# Fitting a nanobody to the helices of an IST1 homolog

The surface our nanobody covers is helical, a mixture of charged, polar and hydrophobic side chains on an IST1 homolog from flowering plants (Mesangiospermae). Every structure here is computed, and every verdict on binding is a prediction drawn from it, with nothing measured.

Target: MSTINSLFNRATFGTRCKTCLNLAISRIKLLHNRRELQLKHMRKEIAEYLQNGQEAIARIKVEHVICEQNVAESYEILELFCEQLIARSLLSKPKGIVL

Starting nanobody: QVQLQESGGGLVQPGGSLRLSCAASGFTFSDHIMYWVRQAPEKGLEWVSTISSYGGRAYYKDSVKGRFTVSRDNAKNTLYLQMNSLKPEDAAQYYCAKLGDPYTYIYDGGDHKLYRGQGTQVTVSS

In silico complex, binder last:
Amino acid sequence: MSTINSLFNRATFGTRCKTCLNLAISRIKLLHNRRELQLKHMRKEIAEYLQNGQEAIARIKVEHVICEQNVAESYEILELFCEQLIARSLLSKPKGIVL
Amino acid sequence: QVQLQESGGGLVQPGGSLRLSCAASGFTFSDHIMYWVRQAPEKGLEWVSTISSYGGRAYYKDSVKGRFTVSRDNAKNTLYLQMNSLKPEDAAQYYCAKLGDPYTYIYDGGDHKLYRGQGTQVTVSS
């Protein structure tokens, strides 16, 4: 904790740090969007199985949806964390705003 | 071109409620973490709330927690702030905001910008 906090507390973000965080945020957004599309497909598939009376298969697919939702939620938390690090300096200028 | 337009402000008595809206255009709204920030006269911008891109996580400044609720409707490209139990210290110009798109700003020397609208005024007085 103190090593990472010390780096960010000593500095406004340097160009290298901003570049790395921006790349990470862009990749997390892509992965999250892919997971959300996957979830949309899986939910539609579950609805079709239920419409066709295939309840047992639908129940198995629901377990997969829950797992994929947890992964998507993790991406959302990571995105918020990374963006908070960038926003800390922007929202504190002029002084008085901290995330 | 990013456009954010806040609305729903007004004059309320202490303890009253307001619902702010923010219409967004010129970017893919569902890809962006959104913020509410506010500014009282002669003060800097103050963070109020953050909501994740898909709306699953919301965070609040301690002084508004339990009274304010941020939400979004990605189908309508709209951000909301429900403000209940308003206090005189909540009086401010309220802005919805986002950070700049990283891939767009690589050519601008890598500088991040906070985009916001013109704001909507919230006044709390008896």

Numbering runs sequentially along each chain, following no antibody scheme. Mutations are always in the binder, whose binding loops are CDR1, CDR2 and CDR3. Each candidate is built on and compared with the baseline, the best design so far.

## 1. Y54W

Is Y54W, in CDR2, enhancing, neutral or detrimental? Neutral, by prediction. The starting design has no reliable placement on the target, whereas the larger tryptophan ring settles against target H32, N33 and E36. Those contacts bring no clear advantage, so tyrosine stays.

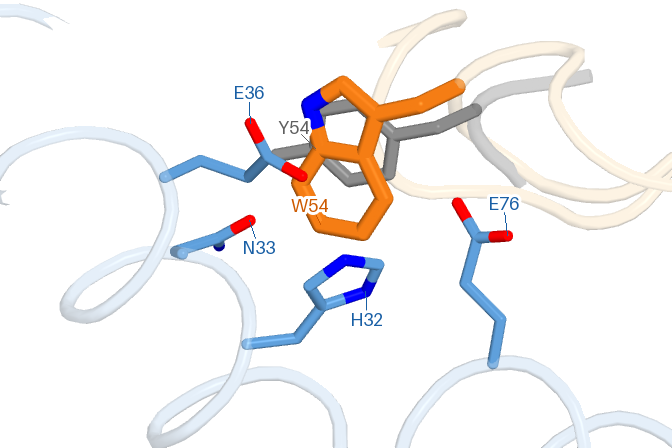
Y54W is shown with the old side chain in gray, the new one in orange, and target H32, N33, E36 and E76 in blue. The close-ups each come from a single predicted structure, whose polar contacts are dashed; some don't hold up in repeat predictions, and the text doesn't count them.

## 2. L99K and P102Q

Do L99K and P102Q leave affinity intact? No, predicted affinity drops. CDR3 trades a hydrophobic side chain for a charge and loses a rigid proline. With neither design convincingly docked, we cannot say which matters.

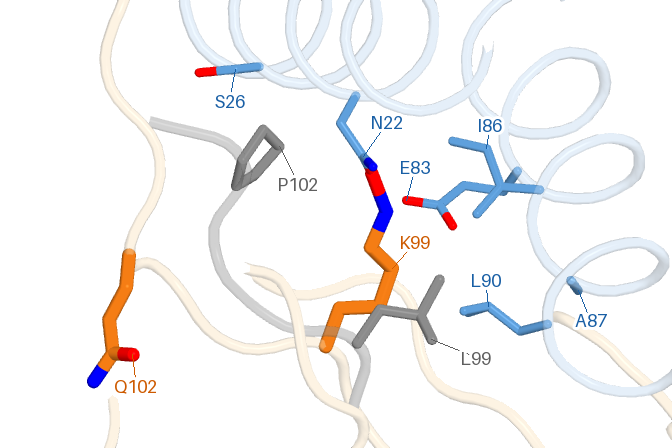
L99K and P102Q appear with target N22, S26, E83, I86, A87 and L90.

## 3. Y54K and H112D

Tighter or looser binding after Y54K and H112D? Neither, really, in the prediction. CDR2 gains a positive charge and CDR3 a negative one, but the binder's position stays uncertain, and neither is kept.

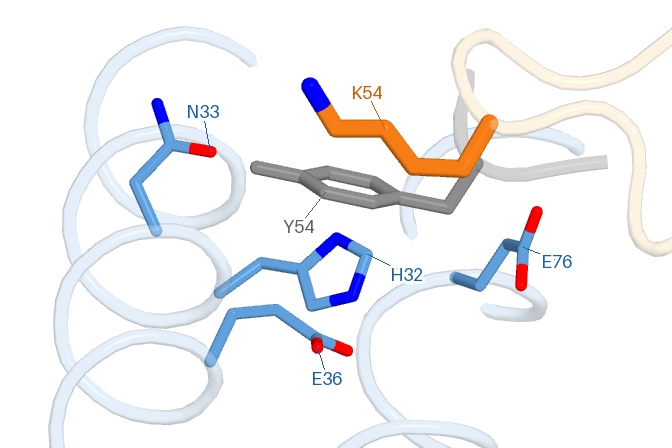
Y54K is drawn with target H32, N33, E36 and E76.

## 4. P102S and H112D

How should we classify P102S with H112D? As detrimental to predicted affinity. Serine may loosen a loop that proline restrains, but the aspartate arrives with it, and we have no trustworthy contacts to consult.

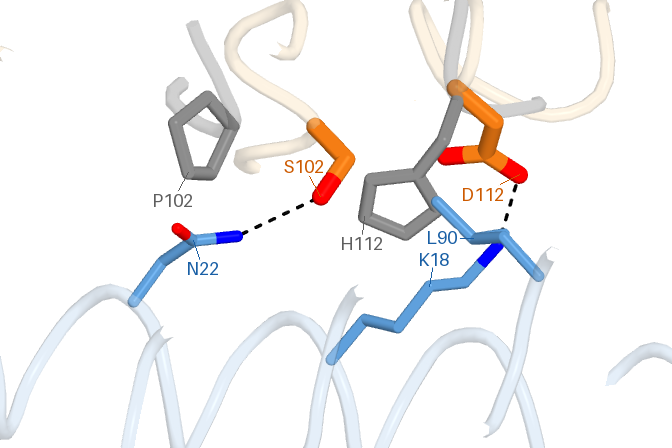
P102S and H112D appear with target K18, N22 and L90, the old binder overlaid on the new pose.

## 5. Y54D and L99Y

Does affinity survive Y54D and L99Y unchanged? No, it is predicted to fall. A small acid replaces a CDR2 ring, while a bulky ring replaces a CDR3 leucine. The docking is too uncertain to explain the loss.

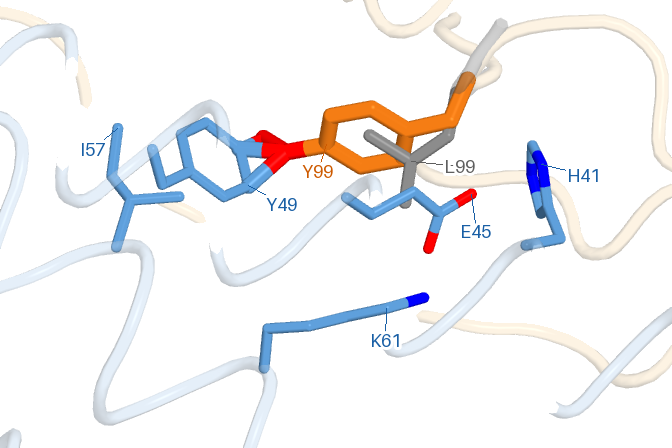
L99Y appears with target H41, E45, Y49, I57 and K61, the old binder superimposed on the new pose.

## 6. Y35T and D111N

Tighter or looser with Y35T and D111N? Looser, the model predicts. CDR1 gives up a broad aromatic surface and CDR3 a negative charge, and no dependable interface emerges to show why that hurts.

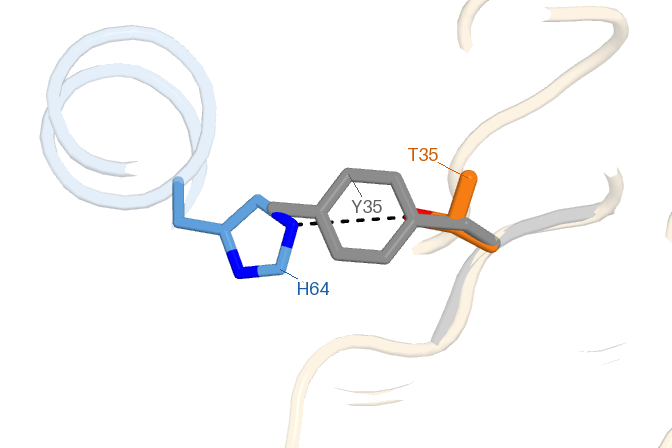
Y35T is shown with target H64, the old binder laid over the new pose.

## 7. L114F

Does L114F help, harm or make no difference? It makes little predicted difference. This CDR3 position stays hydrophobic while becoming aromatic, and the binder's placement remains unresolved. Leucine stays.

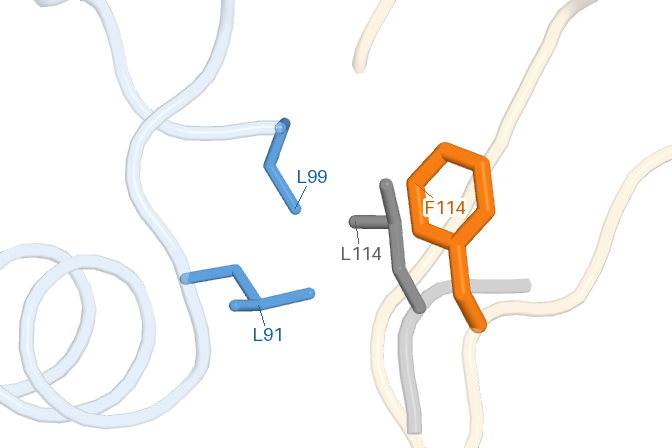
L114F is drawn with the target's L91 and L99.

## 8. D31I and Y59R

Is affinity preserved with D31I and Y59R? No, computed affinity declines. An acid in CDR1 turns hydrophobic and a ring in CDR2 becomes a flexible cation. Without a credible pose, the cause remains open.

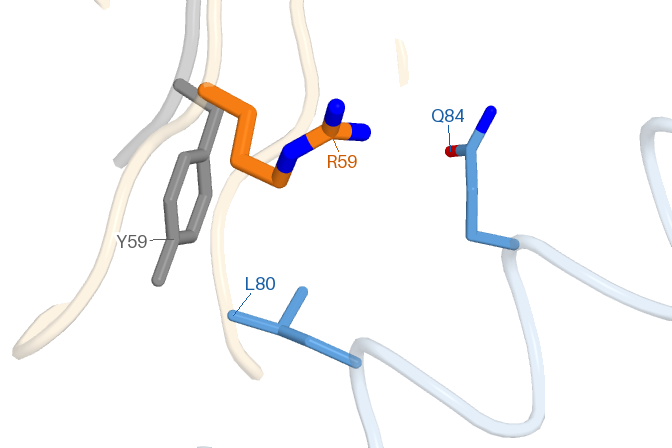
Y59R appears with target L80 and Q84.

## 9. P102R

Does P102R tighten or loosen binding? It is predicted to loosen it. This time the proline changes alone, so arginine is the poorer choice here. Its charge or flexibility could be responsible, but no reliable contacts settle the matter.

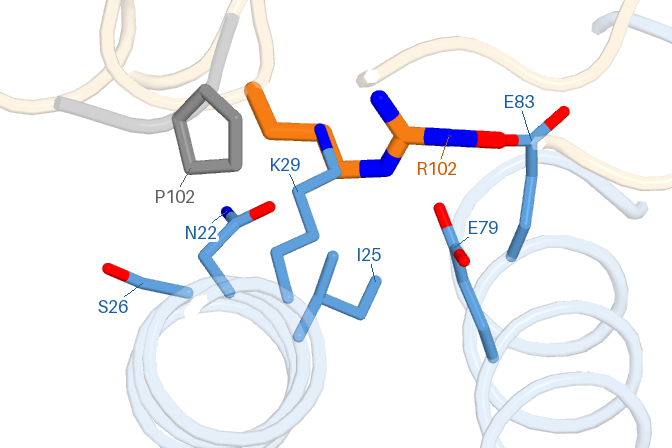
P102R is shown with target N22, I25, S26, K29, E79 and E83.

## 10. I33K and Y54E

Are I33K and Y54E together enhancing, neutral or detrimental? Detrimental, by prediction. Both put charges, which are costly to bury, in place of side chains that pack well. That is only a possible reason, since the pose is still undetermined.

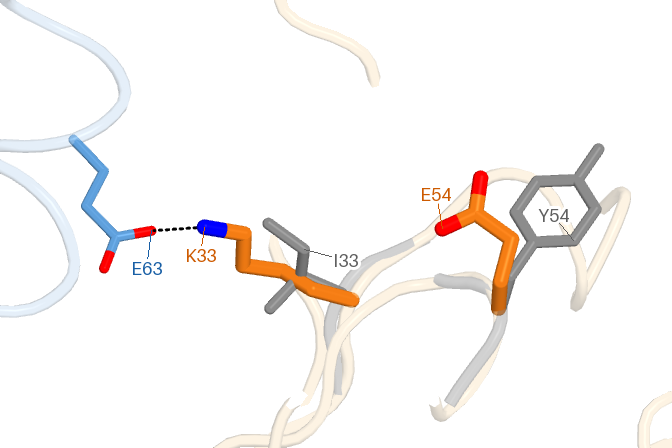
I33K and Y54E appear with target E63, the old binder overlaid on the new pose.

## 11. H112N

Does H112N leave affinity where it was? No, predicted affinity actually increases. The binder now takes a defined position, with N112 in CDR3 hydrogen bonding to target N22 and resting against target I86. A compact, neutral amide plausibly suits this border between polar and hydrophobic surface better than a histidine ring. This candidate replaces the starting design as the baseline.

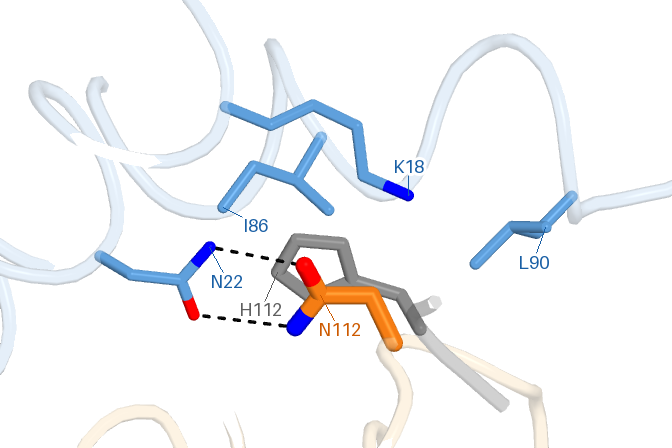
H112N is drawn with target K18, N22, I86 and L90.

## 12. Y107D

Tighter or looser after Y107D? Looser, in the model. Neither tyrosine nor aspartate holds a steady target contact from this CDR3 position, yet binder framework residue W47 loses its packing against target L91. The effect may be indirect, through the loop's shape or the binder's tilt.

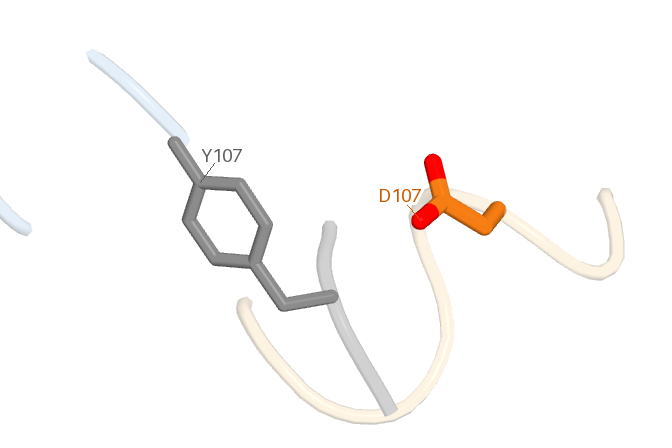
Y107D is shown with the old binder laid over the new pose and no target residue near enough to draw.

## 13. L99T

How would you classify L99T? As strongly detrimental to predicted affinity. In the baseline, binder L99 lies against target E83, I86 and A87, and with threonine the binder has no dependable placement. The shorter, more polar side chain probably cannot cover this largely hydrophobic patch.

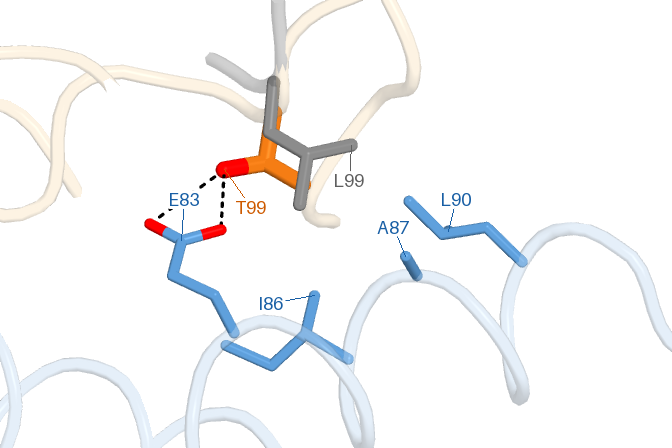
L99T appears with target E83, I86, A87 and L90.

## 14. G55S and N112V

Do G55S and N112V leave affinity intact? No, predicted affinity falls. In CDR2, glycine only grazes target E76, while serine hydrogen bonds to it through both backbone and side chain. Binder V112 packs against target I86 and L90 but cannot keep the hydrogen bond to target N22.

Elsewhere, binder L45 and T50 gain packing against target L91 and Q84, respectively. Binder D31 and Y54 lose hydrogen bonds to target N33, and binder P102 leaves target K29. The lost polar contacts may outweigh the gains, though neither mutation can be blamed alone.

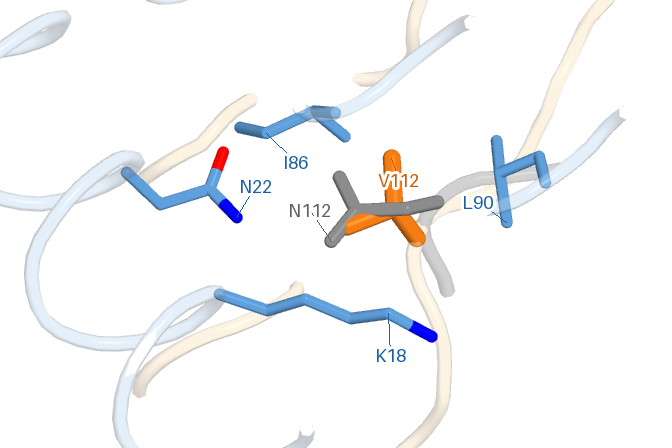
N112V is shown with target K18, N22, I86 and L90.

## 15. S53Y and N112D

Is binding tighter or looser with S53Y and N112D? It is predicted to be looser. In the baseline, binder S53 hydrogen bonds to target E79, and binder N112 engages target N22 and I86. The candidate cannot be placed reliably. Tyrosine may crowd CDR2, or aspartate may lack a needed hydrogen bond donor.

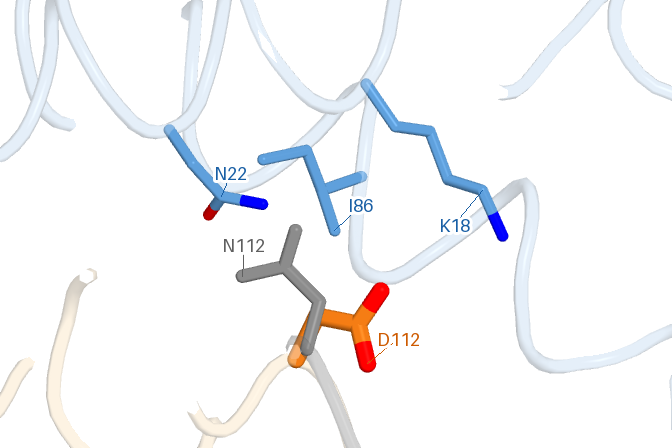
N112D is drawn with target K18, N22 and I86.

## 16. P102Y

Is P102Y enhancing, neutral or detrimental? Enhancing, the model predicts. Proline touches target N22, I25 and K29, whereas tyrosine lies along N22, L23 and S26. Binder L45 also gains packing against target L91, and binder R57 meets target E76 in packing and a salt bridge.

Glutamine, serine and arginine here all appear in poorer candidates, so a broad ring against the helix may be what counts, although those were built on a different baseline. P102Y joins H112N in the new baseline.

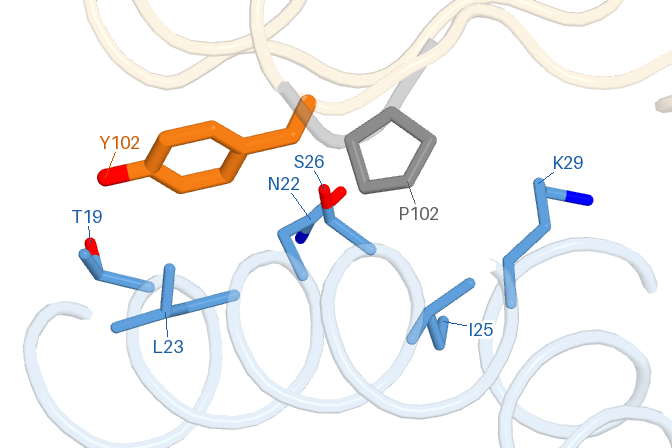
P102Y appears with target T19, N22, L23, I25, S26 and K29.

## 17. S52V

Does affinity hold up after S52V? No, predicted affinity drops sharply. Serine in CDR2 hydrogen bonds to target E76 and fits against E76 and L80. With valine, the defined pose disappears. It removes the hydroxyl and adds branched bulk, and either could spoil a close fit.

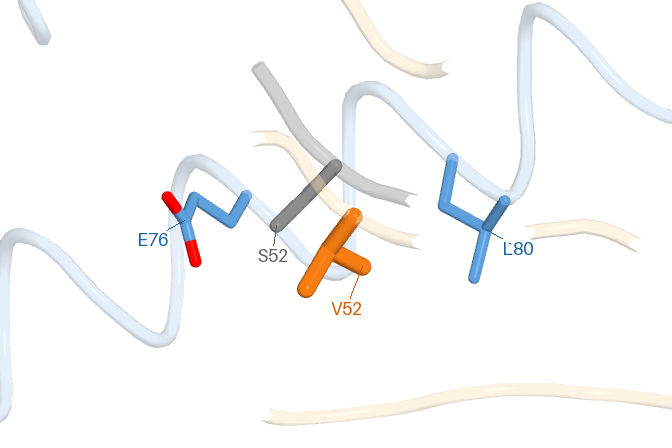
S52V is shown with target E76 and L80.

## 18. Y54V

Tighter or looser after Y54V? Neither, really, by prediction. Tyrosine lies against target H32 and E36 and hydrogen bonds to N33, while valine keeps only the E36 contact. The ring's extra contacts seem dispensable, but with no gain, the baseline keeps tyrosine.

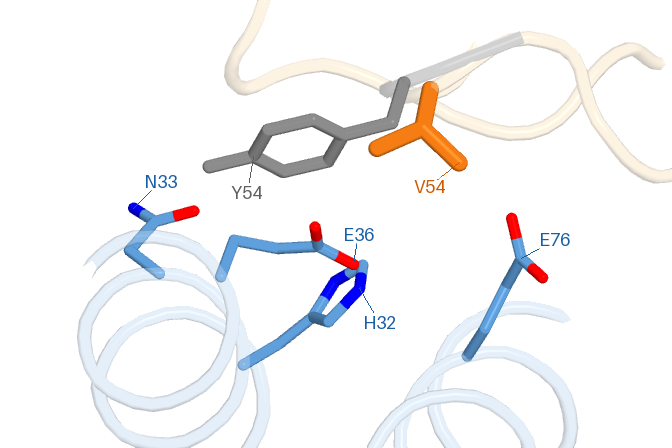
Y54V is drawn with target H32, N33, E36 and E76.

## 19. I33V and S53R

How should we classify I33V with S53R? As enhancing predicted affinity. In CDR1, valine preserves isoleucine's packing against target E79, L80 and E83. In CDR2, S53 only brushes target E79 in this baseline, whereas arginine forms a salt bridge with it. Arginine also packs against target K29 and E79 and hydrogen bonds to target H32, N33 and the K29 backbone.

Binder Y35 gains packing against target E83 and a hydrogen bond to its backbone, while binder D31 loses its bond to target N33. Arginine's reach and charge offer a likely explanation, but neither mutation is tested alone. Both are kept.

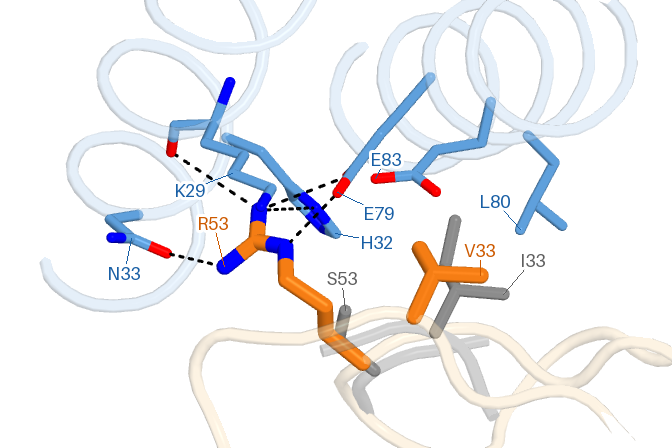
I33V and S53R appear with target K29, H32, N33, E79, L80 and E83.

## What this target wants

The best design carries I33V, S53R, P102Y and H112N. It is predicted to bind far better than the start, with moderate confidence in the modelled interface.

Final nanobody: QVQLQESGGGLVQPGGSLRLSCAASGFTFSDHVMYWVRQAPEKGLEWVSTISRYGGRAYYKDSVKGRFTVSRDNAKNTLYLQMNSLKPEDAAQYYCAKLGDYYTYIYDGGDNKLYRGQGTQVTVSS

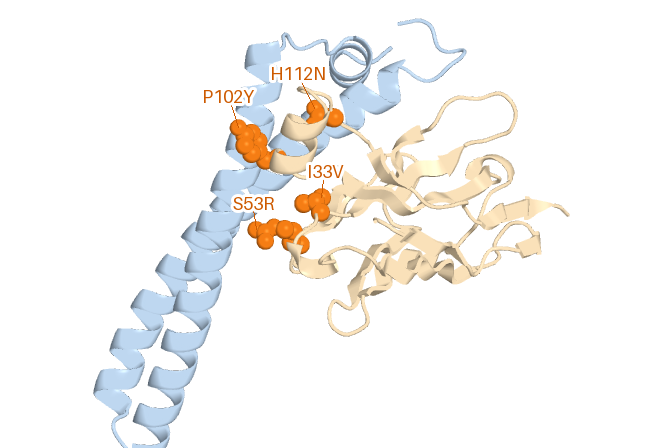
The final complex shows the target in pale blue and the binder in pale orange, with the mutated side chains as orange spheres.

The predictions favor hydrophobic cover for the target helix from L80 to L91. Leucine at binder position 99 appears central, with V33, Y35, Y59, L114 and framework V37, L45 and W47 alongside. Against target N22, L23 and S26, they favor tyrosine at binder position 102.

They also favor polar side chains of suitable reach: a small serine at 52 for target E76, a neutral asparagine at 112 for target N22 and, together with valine at 33, a long arginine at 53 for target E79. Binder position 54 is more forgiving, accepting tryptophan or valine.

Above all, the predictions argue against threonine at binder position 99 and valine at 52. They also disfavor arginine at 102 and aspartate at 107, where tyrosine seems to serve the interface without steadily touching the target.